# Minibinder variants against ubiquitin-conjugating enzyme E2 N

The target is ubiquitin-conjugating enzyme E2 N.

Target sequence: MTGLGAPHRIIKETQRLLAEPVPGIKAEPEESNARYFHVVIAGPQDSPFEGGTFKLELFLPEYPMAAPIVRFMTKIYHPNVDKLGRICLYILKDKWSPALQIRTVLLLIQALLSAPNPDDPLANDVAEQWKANEAQAIETARAWSRP

Starting binder, the first template: QLEELIRLLEEFEKGKHKSDSEFLMAFIDAIIELLDSADFENEEEVEEFEDQTTEILERFLRLIFKKRKKQ

Modelled complex:
Amino acid sequence: MTGLGAPHRIIKETQRLLAEPVPGIKAEPEESNARYFHVVIAGPQDSPFEGGTFKLELFLPEYPMAAPIVRFMTKIYHPNVDKLGRICLYILKDKWSPALQIRTVLLLIQALLSAPNPDDPLANDVAEQWKANEAQAIETARAWSRP
Amino acid sequence: QLEELIRLLEEFEKGKHKSDSEFLMAFIDAIIELLDSADFENEEEVEEFEDQTTEILERFLRLIFKKRKKQ
Repeated sequence: MTGLGAPHRIIKETQRLLAEPVPGIKAEPEESNARYFHVVIAGPQDSPFEGGTFKLELFLPEYPMAAPIVRFMTKIYHPNVDKLGRICLYILKDKWSPALQIRTVLLLIQALLSAPNPDDPLANDVAEQWKANEAQAIETARAWSRP
Repeated sequence: QLEELIRLLEEFEKGKHKSDSEFLMAFIDAIIELLDSADFENEEEVEEFEDQTTEILERFLRLIFKKRKKQ
């Protein structure tokens, strides 16, 4: 039942995402692999990322028992995204729950773009730069986000 | 189960957070706490929880936009 439930869940969630897209987010499964999504997130208005277009990939090898593996394929200057494009958000790691859905993950990523958190203890070099000179960090983020 | 999430959203609407990121992290922590304590009996209850959580998060995003537009 568990294995049968997981494919059904991915199919149901995929159909819903295609029928009722999240505003500003385009999510499409790979034709040959239903556990692989190509995602495009528009930089939120009034954020340092406004005007940017961010490609991400979601891979669901053990979803929903494990979190989606999420990676920014587009370079981004963000205090909660590392140099490899990985998102530093503990609900996607140690605090994942099988009750969370792909749609919620995408919304949380969008929210993180709208509300960068440089004070996160897992924060990186970018977070330190953000705290040291916010105006410059925001301009760097805008420069990286330009087409 | 969702009372804490709704309470947090109401606090955000009233401007009781220092920053948008502080609210987002509090909201995420509340989701985690609810999921740690939840006793879902079936798939429908999980989906309903997800739908309501998603709605609250979308409302948060709209409030950020509205708030920044007013400034």

All structures and binding outcomes here are computed predictions, not measurements.

## Lysine in place of Leu24, phenylalanine in place of Leu35, isoleucine in place of Phe65

This variant is a far poorer predicted binder. Leu24 rests against target Ala111 and Leu112, whereas lysine only grazes Ala111. Phe35 trades target Ser97 and Leu100 for Ala99, Ile65 loses target Gln45, and the binder shifts. Charge on a nonpolar patch is a plausible cause, though no mutation is isolated.

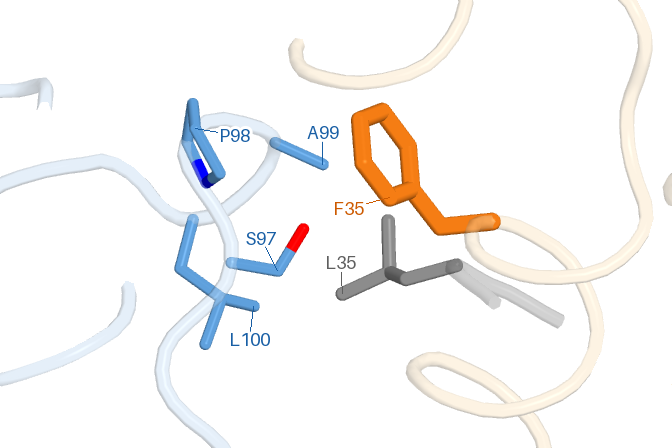
Phenylalanine (new, orange) in place of Leu35 (old, gray), with target Ser97, Ala99 and Leu100 in blue. In every panel, a dashed line is a polar contact in that particular model; the text counts only contacts that most of the models share.

## Glutamine in place of Met25, threonine in place of Leu57

The pair is computed to be unfavorable. Leu57 lies against target Leu107 and Leu108, a hydrophobic surface that small, polar threonine probably covers poorly. Gln25 only brushes target Asn117, where methionine packs.

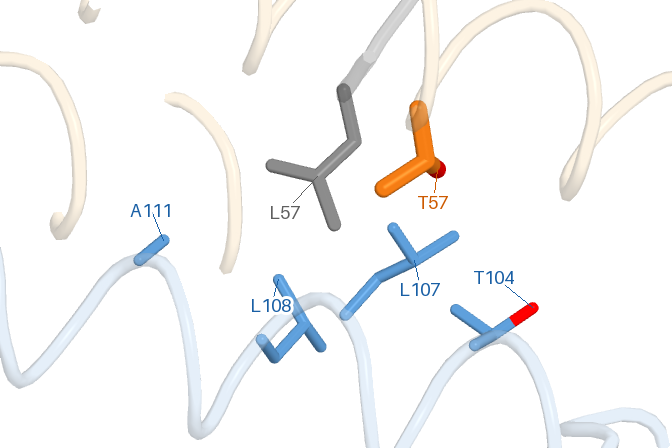
Threonine in place of Leu57, near target Thr104, Leu107 and Leu108.

## Alanine in place of Asp20, methionine in place of Leu61

These mutations are predicted to be tolerated, without gain, so the template stays. Position 20 remains marginal beside target Ala115. Methionine, flexible and nonpolar, keeps leucine's contacts with target Gln110 and Ala111 and also reaches Ser114.

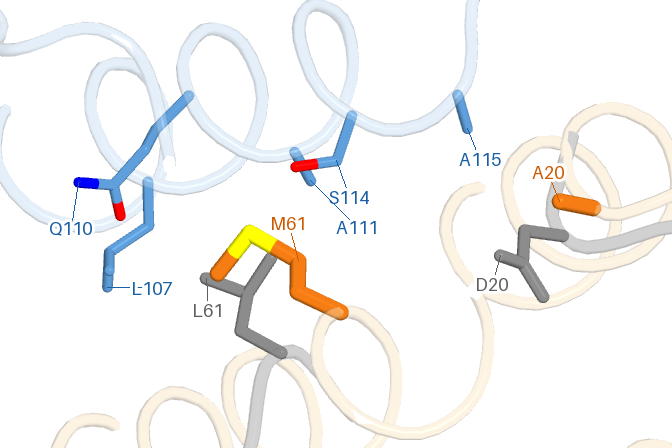
Methionine in place of Leu61 and alanine in place of Asp20, near target Gln110, Ala111, Ser114 and Ala115.

## Glutamate in place of Val46, alanine in place of Arg68

Together these are predicted to be severely damaging. Glu46 loses valine's contact with target Ala99, and alanine cannot make arginine's hydrogen bonds to the target backbone at Asp46 and Ser114. The binder shifts, perhaps because its third helix is loosened at both ends.

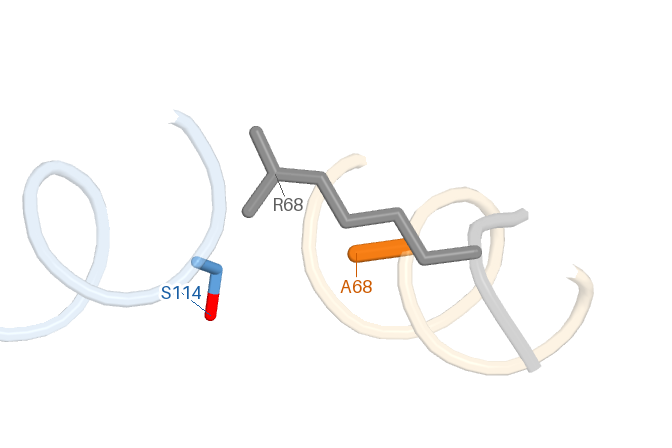
Alanine in place of Arg68 near target Ser114, with the old binder overlaid on the new pose.

## Valine in place of both Ile28 and Ile32

The computed effect is neutral, and the template is unchanged. Val28 gives up target Leu89 and Leu108 but keeps Tyr90 and Ile91, while Val32 retains target Tyr90, Ile91 and Lys95. Smaller branched hydrophobic residues apparently suffice here.

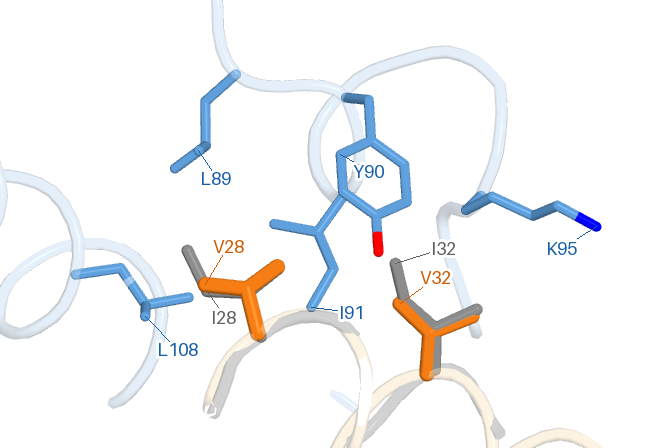
Valines in place of Ile28 and Ile32, near target Tyr90, Ile91 and Lys95.

## Leucine in place of Ser21, threonine in place of Glu50

The result is a much poorer predicted binder. In the template, Ser21 sits against target Ala115 and Asn117, and Glu50 hydrogen-bonds to target Thr104. The variant cannot be placed reliably, so its contacts offer no explanation.

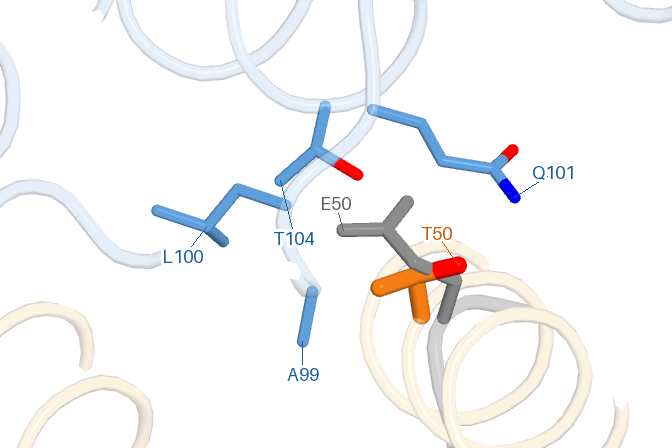
Threonine in place of Glu50, overlaid on the earlier pose, near target Leu100, Gln101 and Thr104.

## Glutamate in place of Leu35, tryptophan in place of Glu58

This combination is computed to be highly unfavorable. No dependable bound arrangement emerges. Charge replaces a leucine that meets target Ser97 and Leu100, and tryptophan cannot form Glu58's salt bridge to target Arg103. Either could matter.

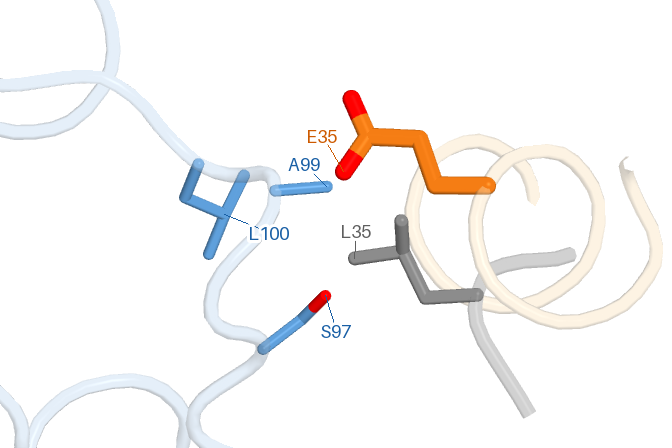
Glutamate in place of Leu35, near target Ser97, Ala99 and Leu100.

## Histidine in place of Leu61, tyrosine in place of Phe65

The pair is predicted to be advantageous, and both mutations enter the template. His61 keeps leucine's packing against target Gln110 and Ala111 and adds a hydrogen bond to Ser114. Tyr65 retains target Gln45 and also reaches Asp46. Rings bearing polar groups may suit this polar edge, though their contributions cannot be separated.

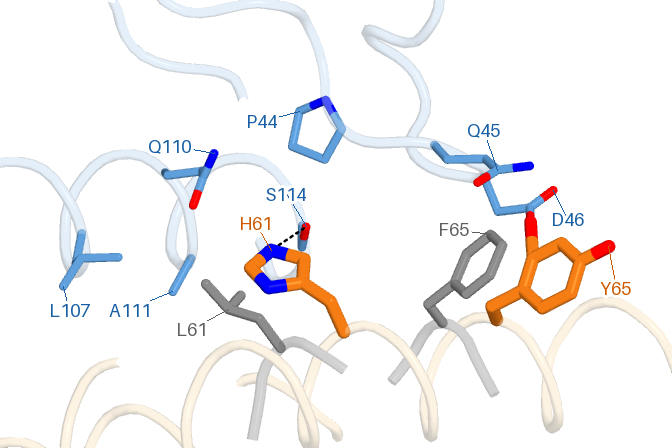
Histidine in place of Leu61 and tyrosine in place of Phe65, near target Gln45, Asp46, Gln110 and Ser114.

## Aspartate in place of Glu50, alanine in place of Tyr65, arginine in place of Lys69

This variant is a better predicted binder and becomes the template. The shorter acid at 50 switches its salt bridge from target Arg16 to Arg103 and hydrogen-bonds to Thr104. Arg69 pairs with target Asp46, whereas lysine has no lasting partner. These gains may outweigh Ala65's loss of tyrosine's packing against target Gln45 and Asp46.

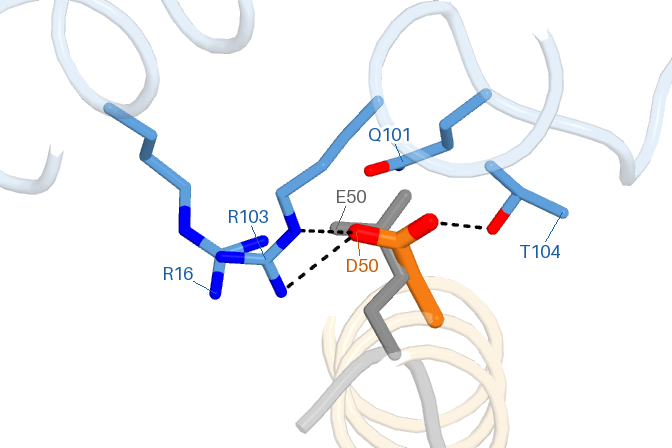
Aspartate in place of Glu50, near target Arg16, Arg103 and Thr104.

## Alanine in place of Ser21, serine in place of Asp29, tyrosine in place of Val46

These mutations are predicted to be strongly damaging. Ala21 loses target Ala115, and Ser29 drops aspartate's hydrogen bond to target Tyr90. Tyr46 keeps valine's partners and adds hydrogen bonds to target Arg9 and the Ala99 backbone, which apparently cannot offset the losses along the binder's second helix.

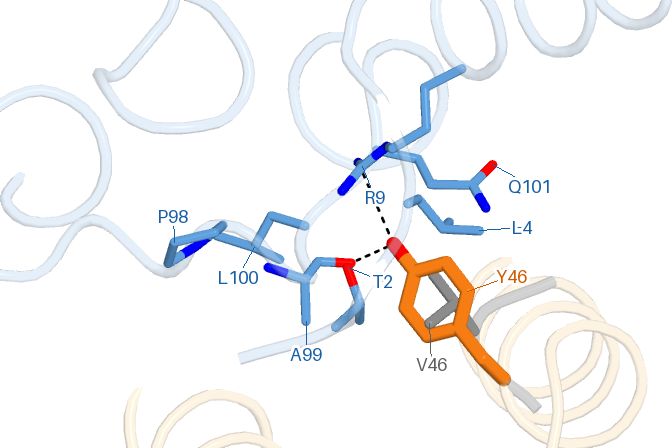
Tyrosine in place of Val46, near target Thr2, Arg9, Ala99 and Gln101.

## Lysine in place of Ser21, valine in place of Ile28

A far poorer predicted binder results. Lys21 gains a salt bridge to target Asp119 but leaves Ala115, and Val28 again loses target Leu108. Valine's earlier tolerance points toward the bulky lysine, although that variant had a different template and partner mutation.

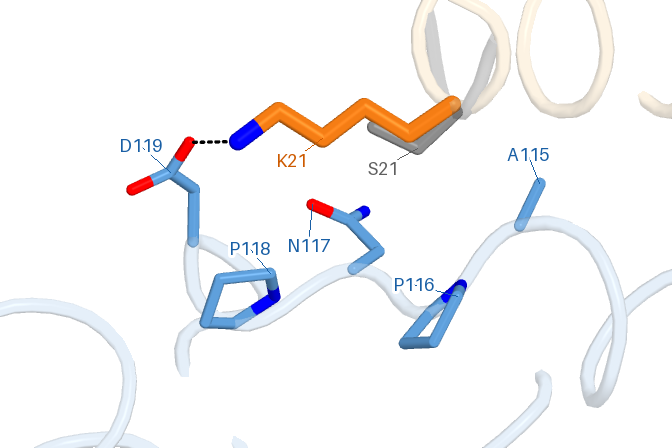
Lysine in place of Ser21, near target Ala115, Asn117 and Asp119.

## Leucine in place of Ile31, tyrosine in place of Val46, alanine in place of Glu47

The set is predicted to be tolerated but no better, and is not kept. Position 31 touches the target only lightly with either residue. Tyr46 again bonds to target Arg9 and the Ala99 backbone, possibly balancing the loss of Glu47's salt bridge to target Lys12. This suggests that the earlier Tyr46 variant suffers mainly from Ala21 or Ser29.

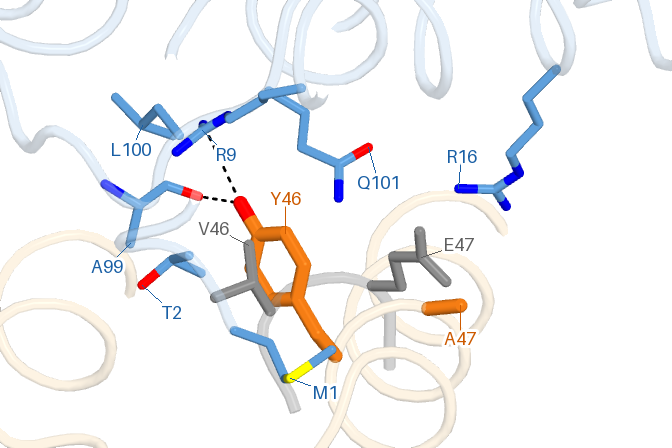
Tyrosine in place of Val46 and alanine in place of Glu47, near target Arg9, Arg16 and Ala99.

## Phenylalanine in place of Leu24, valine in place of Leu57

The two are computed to be very unfavorable. Phe24 keeps target Ala111, Leu112 and Ala115 and adds Leu108, while Val57 still meets target Leu107 and Leu108. These contacts do not explain the drop. Altered shape may disturb neighbors, since binder Thr53 loses its hydrogen bond to target Thr104, and valine also favors helices less than leucine does.

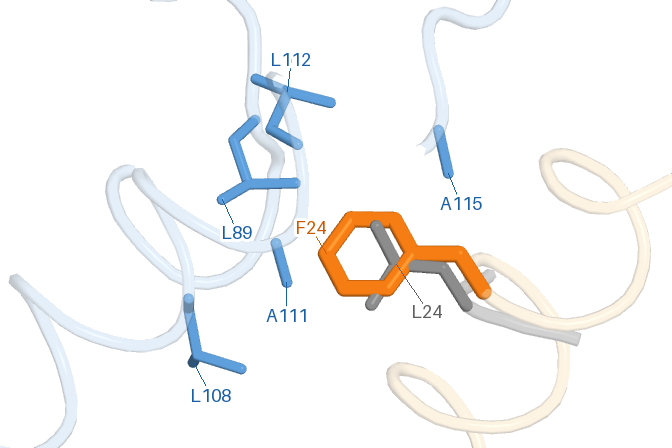
Phenylalanine in place of Leu24, near target Leu108, Ala111 and Leu112.

## Tyrosine in place of Glu43, threonine in place of Asp50, leucine in place of Arg68

This variant is a poorer predicted binder. Tyr43 loses the salt bridge to target Lys12 and the hydrogen bond to His8. Thr50 bonds to target Gln101 but cannot pair its charge with Arg103 as aspartate does. Leu68 still touches target Asp46, without arginine's backbone hydrogen bonds. Each lost charge may contribute.

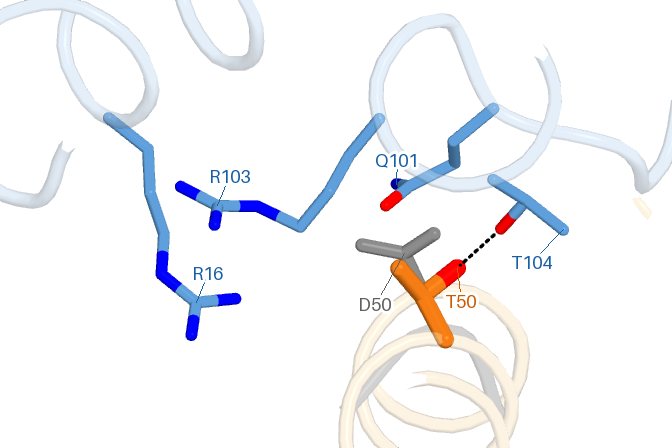
Threonine in place of Asp50, near target Gln101, Arg103 and Thr104.

## Asparagine in place of Leu24, glutamine in place of Met25, aspartate in place of Glu43

The combination is predicted to be heavily damaging, and its placement is too uncertain for reading contacts. Polar asparagine probably suits leucine's site on target Ala111, Leu112 and Ala115 poorly. Losing methionine beside target Asn117, or shortening the acid that reaches target Lys12, could add to the cost.

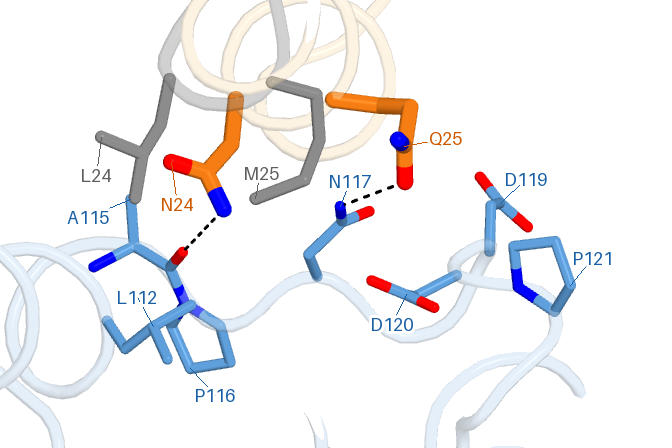
Asparagine in place of Leu24 and glutamine in place of Met25, near target Leu112, Ala115 and Asn117.

## Asparagine in place of Asp20, isoleucine in place of Asp50

The computed outcome is unfavorable. Position 20, previously marginal, gains packing against target Ala115 and a hydrogen bond to the Ser114 backbone. Ile50 rests against target Gln101 and Thr104 but forfeits the Arg103 salt bridge and the Thr104 hydrogen bond, the likelier source of the decline.

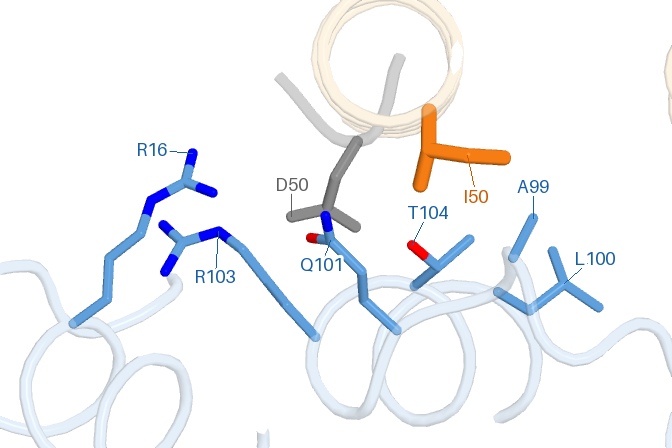
Isoleucine in place of Asp50, near target Gln101, Arg103 and Thr104.

## Isoleucine in place of Asp29, leucine in place of Glu43

These mutations are predicted to be damaging. Ile29 loses the hydrogen bond to target Tyr90. Leu43 merely skims target His8 and Arg9, without glutamate's bonds to His8 and Lys12. Neither hydrophobic residue seems to find packing that repays the lost polar interactions.

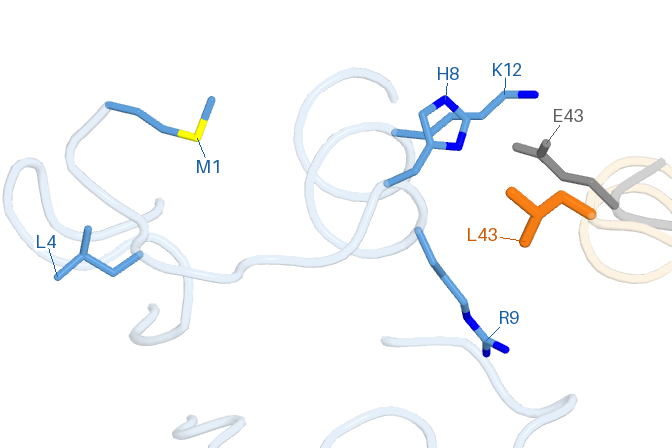
Leucine in place of Glu43, near target His8, Arg9 and Lys12.

## The resulting design and what the predictions favor

The best design carries aspartate in place of Glu50, histidine in place of Leu61, alanine in place of Phe65 and arginine in place of Lys69. It is a far better predicted binder than the start, with a confidently modelled interface.

Final sequence: QLEELIRLLEEFEKGKHKSDSEFLMAFIDAIIELLDSADFENEEEVEEFDDQTTEILERFHRLIAKKRRKQ

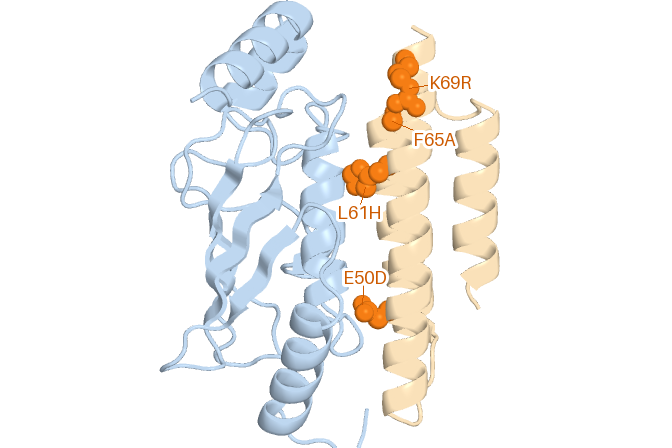
The final complex, with the target pale blue, the binder pale orange and side chains differing from the start as orange spheres.

The predictions favor an aliphatic center: binder Leu24 against target Ala111 and Leu112, Leu57 against target Leu107 and Leu108, and Leu35 against target Leu100. Every variant replacing one of these leucines fares worse. Binder positions 28 and 32 cover target Tyr90 and Ile91 with isoleucine, or equally with valine in the starting design.

Around this center, they favor matched polar partners. Binder Asp29 bonds to target Tyr90, Glu43 to target His8 and Lys12, and Asp50 to target Arg103 and Thr104. At the other end of the third helix, binder His61 bonds to target Gln110 and Ser114, while binder Arg68 and Arg69 engage target Asp46.

They disfavor charged or polar residues at the central leucines, bulk at binder Ser21, and removal of the charges at binder positions 29, 43, 50 and 68. Because every variant combines mutations, these preferences for individual positions remain inferences.